# Mutating a helical minibinder against a Mycobacteriales methyltransferase domain

A tryptophan on a strand, one of several aromatic side chains, was the most distinctive residue of the site examined on a methyltransferase domain-containing protein from Mycobacteriales. All structures and outcomes were computed rather than measured, with effects on binding inferred from the modelled interfaces.

Target sequence: MSRLPDEYFDAMYRDARDPWSFEERWYEQRKRALTLAALPYPRFATAFEPGCSIGVLTADLLTRCDRVVATDIAQAALDSAAQRLGPAVTDGRVDLLPRSLDEPWPDETFDLIVLSEVGYYLDAAALEHAAAQAAEHLAPGGVVLAVHWRHSVEDYPLTGDAVHEILANRPDWVCTGRYRDRDVIVETFERPPALSVAERGGLTERPGRPSPDRVRRS

Starting 68-residue minibinder: SKEEEQKKLVEKAKKLYKKYGGKLENFEKIRKELKEYSKEPKFKFISKIYLLRVIHDLQKALYFESQQ

Predicted starting complex, target first:
Amino acid sequence: MSRLPDEYFDAMYRDARDPWSFEERWYEQRKRALTLAALPYPRFATAFEPGCSIGVLTADLLTRCDRVVATDIAQAALDSAAQRLGPAVTDGRVDLLPRSLDEPWPDETFDLIVLSEVGYYLDAAALEHAAAQAAEHLAPGGVVLAVHWRHSVEDYPLTGDAVHEILANRPDWVCTGRYRDRDVIVETFERPPALSVAERGGLTERPGRPSPDRVRRS
Amino acid sequence: SKEEEQKKLVEKAKKLYKKYGGKLENFEKIRKELKEYSKEPKFKFISKIYLLRVIHDLQKALYFESQQ
Repeated sequence: MSRLPDEYFDAMYRDARDPWSFEERWYEQRKRALTLAALPYPRFATAFEPGCSIGVLTADLLTRCDRVVATDIAQAALDSAAQRLGPAVTDGRVDLLPRSLDEPWPDETFDLIVLSEVGYYLDAAALEHAAAQAAEHLAPGGVVLAVHWRHSVEDYPLTGDAVHEILANRPDWVCTGRYRDRDVIVETFERPPALSVAERGGLTERPGRPSPDRVRRS
Repeated sequence: SKEEEQKKLVEKAKKLYKKYGGKLENFEKIRKELKEYSKEPKFKFISKIYLLRVIHDLQKALYFESQQ
């Protein structure tokens, strides 16, 4: 018994980068895969990721983004993210900034804004303010991606579903994609006109254009 | 410092997790104890958002353990 507490504390201090070992959990791995799969473009120039924590999703975003501006209120988390992201930080592909989501956003525009697991910490007024900043900083043709845990927690100002309802009701954009299961909701939002992936690729039929060699069987 | 306070809060959360056997059924007890701990005078820089984030991570850890 006495030896177990000592080894437990030693292991906890040694693994400070991911104290709950979330990175290796299938739920978290699957959620990150869903998050990236929801993105309707293969690449983005600059993403904004408030609440980046230890940088696990940030690393995934770099496979789809030239640059990520990532913020968090916890300096220890940003230090862990810097270690995880390594050369991406020193190369300028990631900027790590100590900043809260409800503070003024970095003075630039983004073609991707990722609101992952941060919205339910805000009350409705604060979330509306953050959403207004998102609309203000969203580049033409940009995407807002929102990902939230759906189970209720006492003391959260909002539920994950309430966050997504507030975002979806904004006049700035329309929801262009949605995945939902019992645990998580993933949505993308884009400014109108917002064509689907298939529409942008010319994979949908255009009305009123008859085939020149079509046999008229009617 | 803010960083030192944040680390103390996470350490307490992990101790409470162990104290209650990592069982999801004890989440409300753990949450309440952690909230009371965060009100101690040594905490000057802990934001409400950060506290809620620690509580969220704790709930997820308990949930994942309950699947064993």

Each round mutated the best design so far, called the baseline, and was compared with it. The starting design could not be placed reliably on the target.

## Round 1: Ala13Phe and Phe45Lys

Binder Ala13 in helix 1 became aromatic, and Phe45 in a loop became charged. Neither had an assignable partner. The pair was predicted to destabilize the complex and was discarded. Placement remained uncertain, so no contact explained the loss.

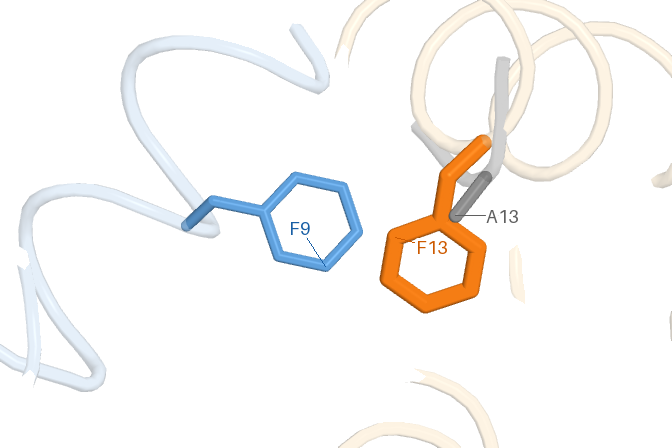
Ala13Phe near target Phe9, with the old binder overlaid on the new pose, the old side chain gray, the new one orange and the target blue. Throughout, dashed lines are the polar contacts of just the one model drawn; the description keeps to bonds found in a majority of the models.

## Round 2: Lys60Trp

Tryptophan replaced binder Lys60 in helix 3, whose contacts were unknown. The mutation was predicted to destabilize the complex and was dropped. The large ring did not give the binder a defined position.

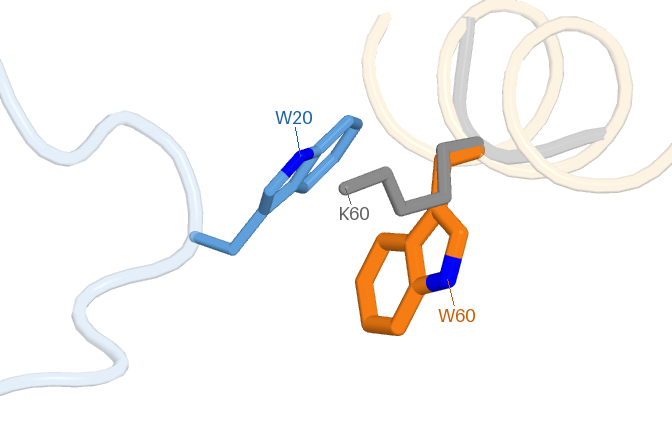
Lys60Trp near target Trp20, with the old binder overlaid on the new pose.

## Round 3: Phe64Leu

Binder Phe64 in helix 3, also without established contacts, became a smaller leucine. Predicted stability was essentially unchanged, and the binding mode stayed unresolved. The baseline was retained.

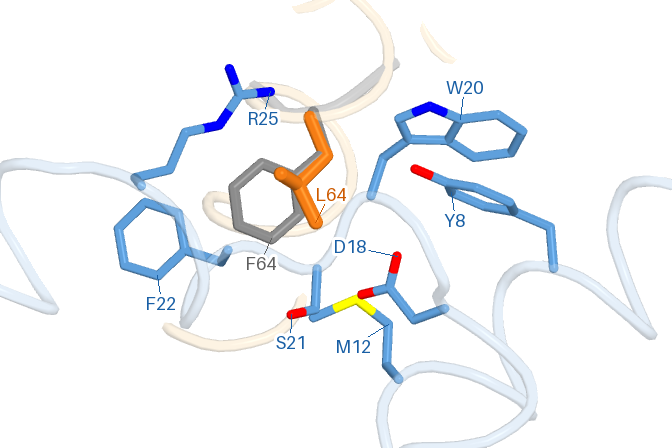
Phe64Leu near target Trp20, Phe22 and Arg25, with the old binder superimposed on the new pose.

## Round 4: Glu28Asp and Tyr50Phe

Binder Glu28 in helix 2 was shortened, and Tyr50 in helix 3 lost its hydroxyl. Neither had known partners. The pair was predicted to be neutral and was not kept. Phe50 rested against target Ile73 and Ala74, while Asp28 lay near target Glu154, where repulsion may have offset that packing.

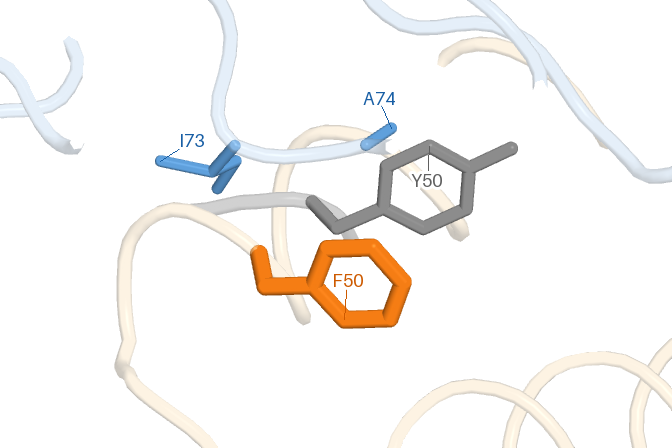
Tyr50Phe with target Ile73 and Ala74.

## Round 5: Lys35Ile and Tyr50Phe

Tyr50Phe was combined with isoleucine in place of binder Lys35 in helix 2, again with no prior contacts defined. Predicted stability barely moved, and the baseline stood. This variant had no dependable placement.

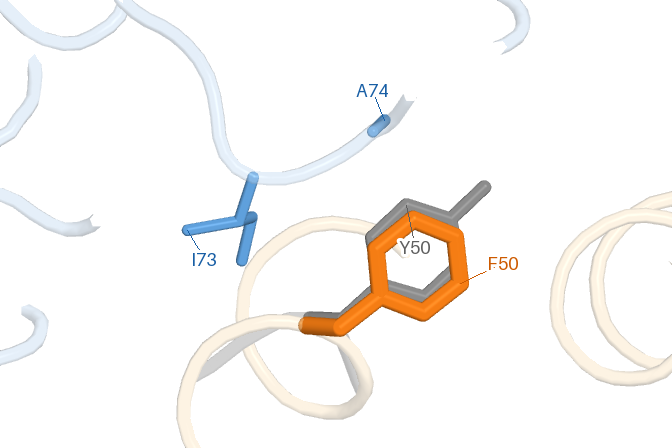
Tyr50Phe beside target Ile73 and Ala74.

## Round 6: Lys12Glu and Ala61Phe

The charge of binder Lys12 in helix 1 was reversed, and Ala61 in helix 3 was enlarged. Their partners were undetermined. The pair was predicted neither to stabilize nor to destabilize the complex and was set aside, with the interface still undefined.

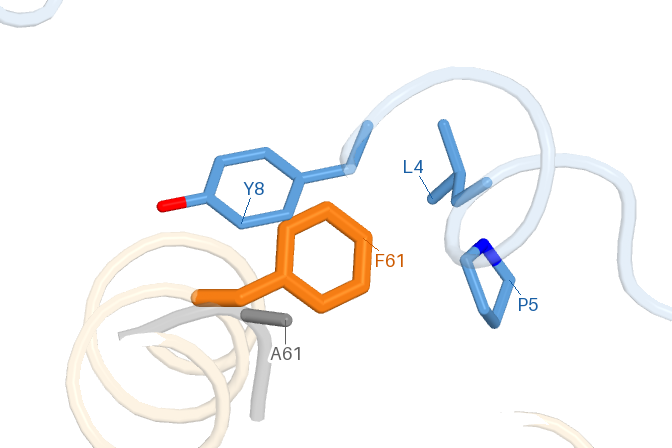
Ala61Phe near target Leu4, Pro5 and Tyr8, with the old binder overlaid on the new pose.

## Round 7: Tyr63Arg

Arginine replaced binder Tyr63, a helix 3 residue with no assigned contacts. The complex was predicted to be about as stable as before. No reliable orientation emerged, and tyrosine stayed.

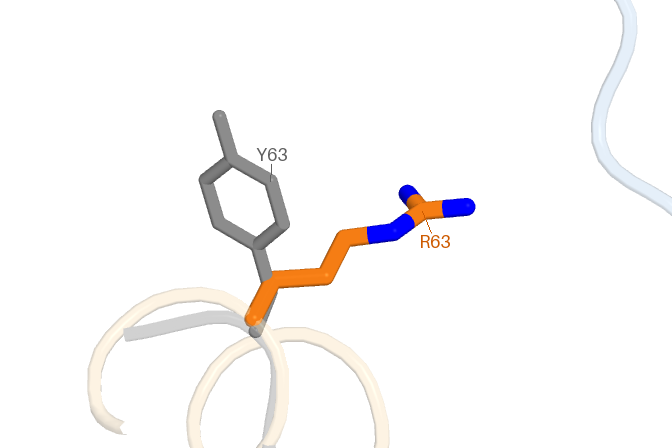
Tyr63Arg, with the old binder overlaid on the new pose and no target residue close enough to draw.

## Round 8: Tyr50Phe and Arg53Met

Binder Tyr50 and Arg53, a turn apart in helix 3 and without established partners, became less polar. No appreciable change in stability was predicted, and neither mutation was retained. Contacts again could not be assigned.

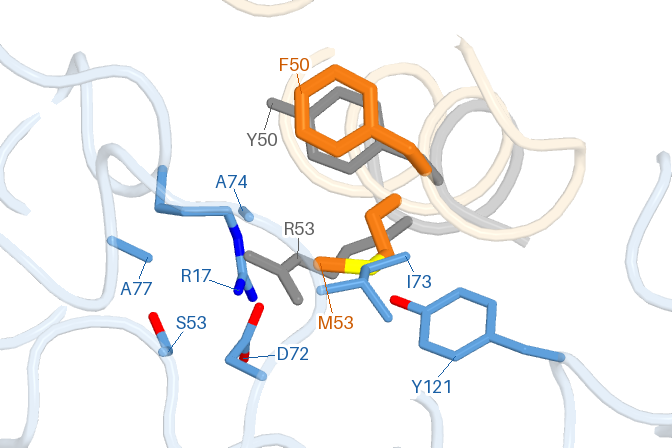
Arg53Met and Tyr50Phe with target Asp72, Ile73, Ala74 and Tyr121.

## Round 9: Lys14Phe and Gln59Phe

Phenylalanines replaced binder Lys14 in helix 1 and Gln59 in helix 3, both lacking defined contacts. The pair was predicted to stabilize the complex and became the baseline.

The binder now adopted a defined position, with Phe14 against target Pro19 and Trp20, and Phe59 against target Trp149 and Val153. The rings probably anchored it by covering two hydrophobic patches, although their individual contributions were not separated.

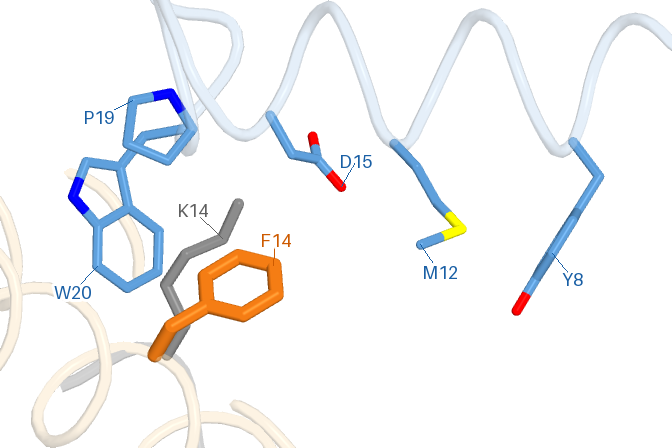
Lys14Phe with target Met12, Pro19 and Trp20.

## Round 10: Arg31Asn and Asp57Tyr

Binder Arg31 in helix 2 had touched target Glu154 and formed a salt bridge with target Asp155. Binder Asp57 in helix 3 had rested on target Phe22. Replacing them with asparagine and tyrosine was predicted to destabilize the complex, so the baseline held.

Placement became uncertain again. Loss of the charge pair or crowding by the tyrosine could have been responsible.

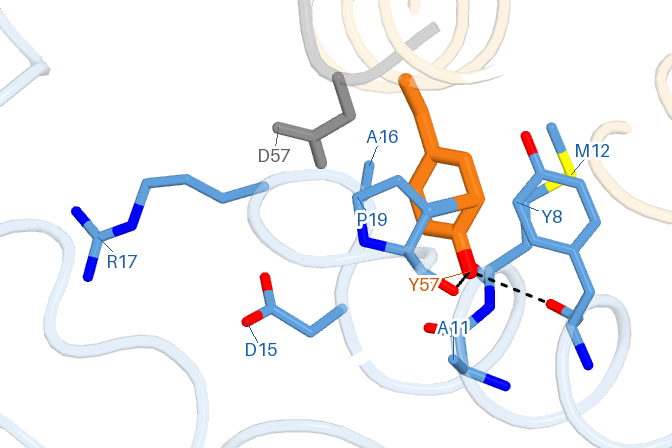
Asp57Tyr with target Tyr8, Met12, Asp15 and Pro19.

## Round 11: Leu52Gln and Phe59Gln

Two helix 3 residues became glutamine. Binder Leu52 had contacted target Tyr121, Asp155 and Pro157, and binder Phe59 had covered target Trp149 and Val153. The mutations were predicted to destabilize the complex and were rejected.

Gln52 kept target Tyr121 and hydrogen-bonded to the Asp155 backbone, while Gln59 kept only Val153. Binder Arg31 gained a salt bridge to target Glu154, and binder Lys35 stopped packing against Asp155. The new polar interactions apparently did not compensate for uncovering target Pro157 and Trp149.

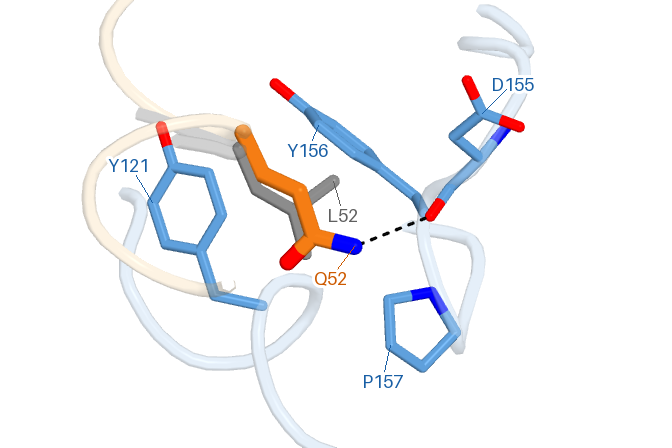
Leu52Gln with target Tyr121, Asp155, Tyr156 and Pro157.

## Round 12: Phe64Leu

Leucine again replaced binder Phe64, which in this baseline lay against target Phe22, Arg25 and Tyr27. The mutation was predicted to stabilize the complex greatly and was carried forward.

Leu64 met target Tyr27 and Trp149. Binder Val10 reached target Pro19, binder Phe59 reached target His151, and binder Glu11 gained a backbone hydrogen bond with target Tyr13. Binder Gln6 lost its bond to the target Ile73 backbone, and binder Arg31 its packing against target Glu154. The smaller side chain may have let the helices settle differently. Its neutral result in round 3 suggested that the benefit required an already anchored binder.

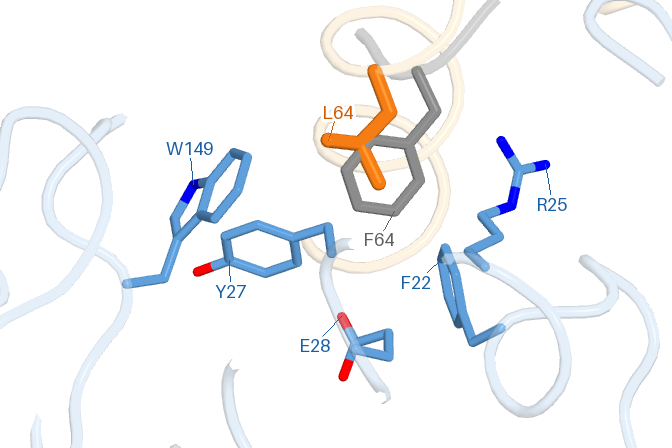
Phe64Leu with target Phe22, Arg25, Tyr27 and Trp149.

## Round 13: Val10Ser and His56Phe

Binder Val10 in helix 1 had touched target Tyr13 and Pro19. Binder His56 in helix 3 had sat among target Tyr120, Tyr121, Trp149 and Tyr156, hydrogen-bonding to Tyr120 and Tyr156. Substituting serine and phenylalanine was predicted to destabilize the complex severely, and both were discarded.

Phe56 kept the aromatic neighbours but made only a backbone hydrogen bond with Tyr156. Ser10 merely grazed target Phe9, and binder Glu11 and Phe14 lost target Tyr13. The pocket may have needed histidine's polar nitrogens, but weaker helix 1 packing was also a plausible cause.

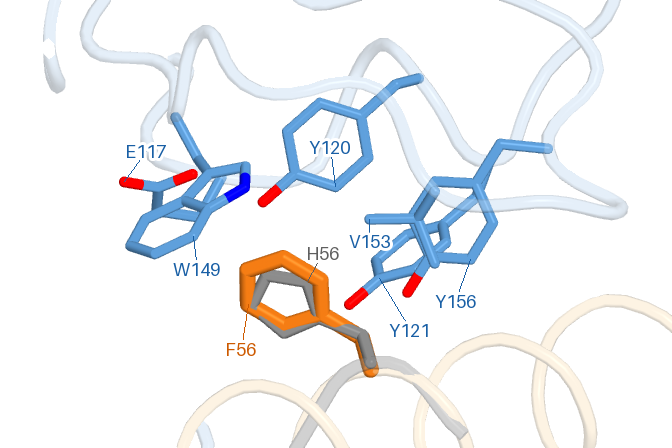
His56Phe with target Tyr120, Tyr121, Trp149 and Tyr156.

## Round 14: Phe27Trp

Binder Phe27 in helix 2, which had leaned on target Val153, was enlarged to tryptophan. This was predicted to destabilize the complex strongly, and phenylalanine was retained.

Trp27 found no consistent partner. The contacts that binder Val10, Glu11 and Phe59 had gained in round 12 disappeared, although others formed, including binder Ile49 with target Leu122. The larger ring probably fitted poorly and shifted the binder.

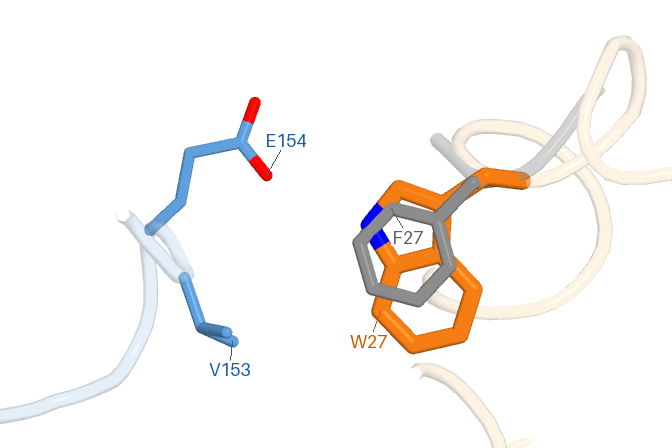
Phe27Trp with target Val153 and Glu154.

## Round 15: Glu11Asp and Glu65Asp

Two binder glutamates were shortened. Glu11 in helix 1 had contacted target Tyr13 through packing and a backbone hydrogen bond. Glu65 in helix 3 had touched target Ser2 and Arg3, bonding to the latter's backbone. The pair was predicted to stabilize the complex and became the baseline.

Asp65 formed a salt bridge with target Arg25, whereas Asp11 only brushed Tyr13 and binder Phe14 lost target Pro19. The new charge pair offered a likely explanation, but neither mutation was tested alone.

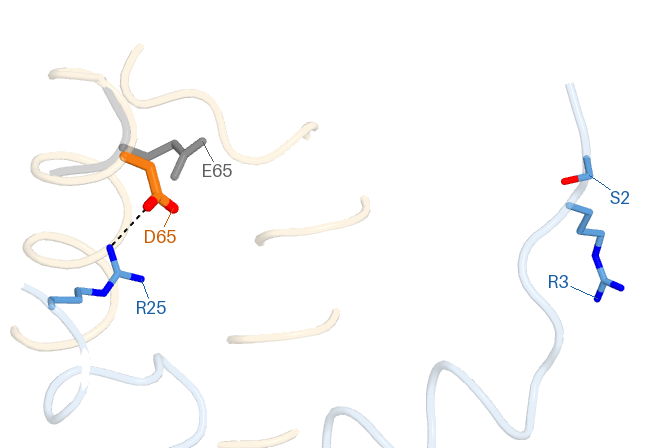
Glu65Asp with target Ser2, Arg3 and Arg25.

## Round 16: Lys2Ala and Lys18Arg

In helix 1, binder Lys2 had marginal contact with target Ile73, and binder Lys18 had rested on target Phe9. Changing them to alanine and arginine left predicted stability about level, so the baseline stayed.

Ala2 had no persistent contact. Arg18 kept Phe9, formed salt bridges with target Asp6 and Asp10, and made a backbone hydrogen bond with target Arg3. Repulsion from Arg3, or the cost of desolvating the charges, may have cancelled these gains.

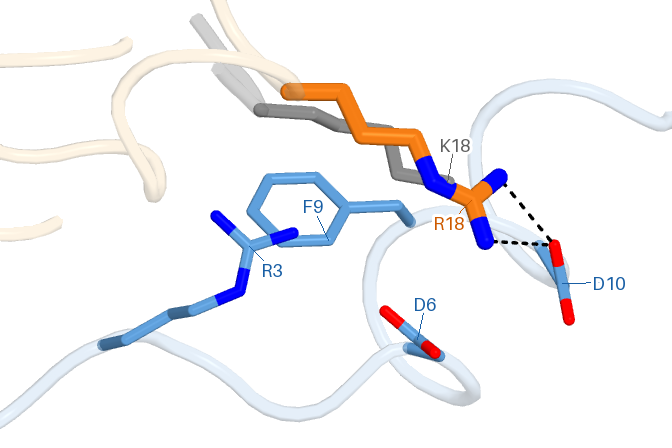
Lys18Arg with target Arg3, Asp6, Phe9 and Asp10.

## Round 17: Lys15Leu and Lys60Phe

Two binder lysines became hydrophobic. Lys15 in helix 1 had no regular partner. Lys60 in helix 3 had lain against target Phe22 and Trp149 and paired with target Glu28, despite the nearby target Lys31. The mutations were predicted to destabilize the complex sharply and were dropped.

Leu15 remained unengaged. Phe60 contacted target Phe22, Tyr27, Glu28 and Trp149 but could not form the salt bridge. Despite some gains elsewhere, binder Ile49, His56 and Phe59 lost target Tyr121, Trp149 and His151, respectively. Lysine probably suited position 60 by offering both a hydrocarbon stem and a charged tip, though an effect of Lys15Leu was not excluded.

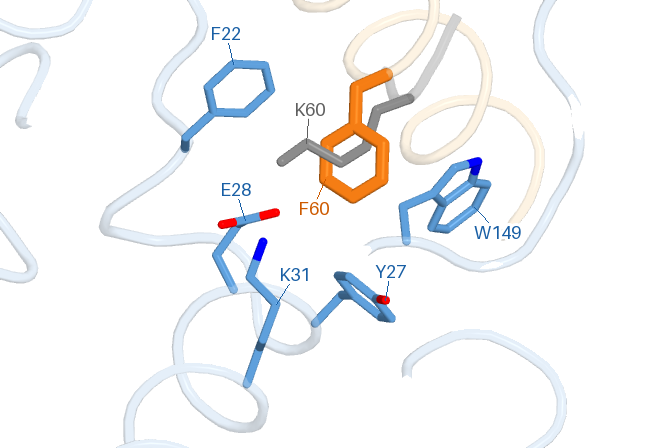
Lys60Phe with target Phe22, Tyr27, Glu28, Lys31 and Trp149.

## The resulting design and the target's preferences

The best design came from round 15 and carried Glu11Asp, Lys14Phe, Gln59Phe, Phe64Leu and Glu65Asp. Together these were predicted to stabilize the complex greatly relative to the start, with a confidently modelled interface.

Final sequence: SKEEEQKKLVDKAFKLYKKYGGKLENFEKIRKELKEYSKEPKFKFISKIYLLRVIHDLFKALYLDSQQ

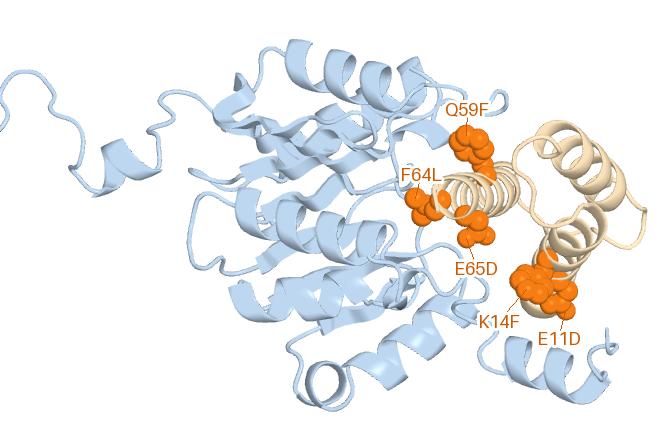
The final complex, with the target pale blue, the binder pale orange and side chains differing from the start as orange spheres.

The predictions favored an interface carried mainly by binder helix 3. Its hydrophobic Phe59 and Leu64 met target Trp149, and its Leu52 covered target Tyr121 and Pro157. From helix 1, binder Val10 met target Pro19, and binder Phe14 lay among target Phe9, Met12, Tyr13 and Trp20. From helix 2, binder Phe27 covered target Val153.

The favored design kept polar side chains where the target supplied partners: binder His56 for target Tyr120 and Tyr156, binder Lys60 for target Glu28, binder Arg31 for target Glu154 and Asp155, and binder Asp65 for target Arg25.

Single mutations argued against tryptophan at binder positions 27 and 60, and for leucine over phenylalanine at 64 once the binder was anchored. With less certainty, because the mutations came in pairs, the predictions disfavored polar replacements at 10, 52 and 59, removal of the charge at 31, phenylalanine at 56 or 60, and tyrosine at 57.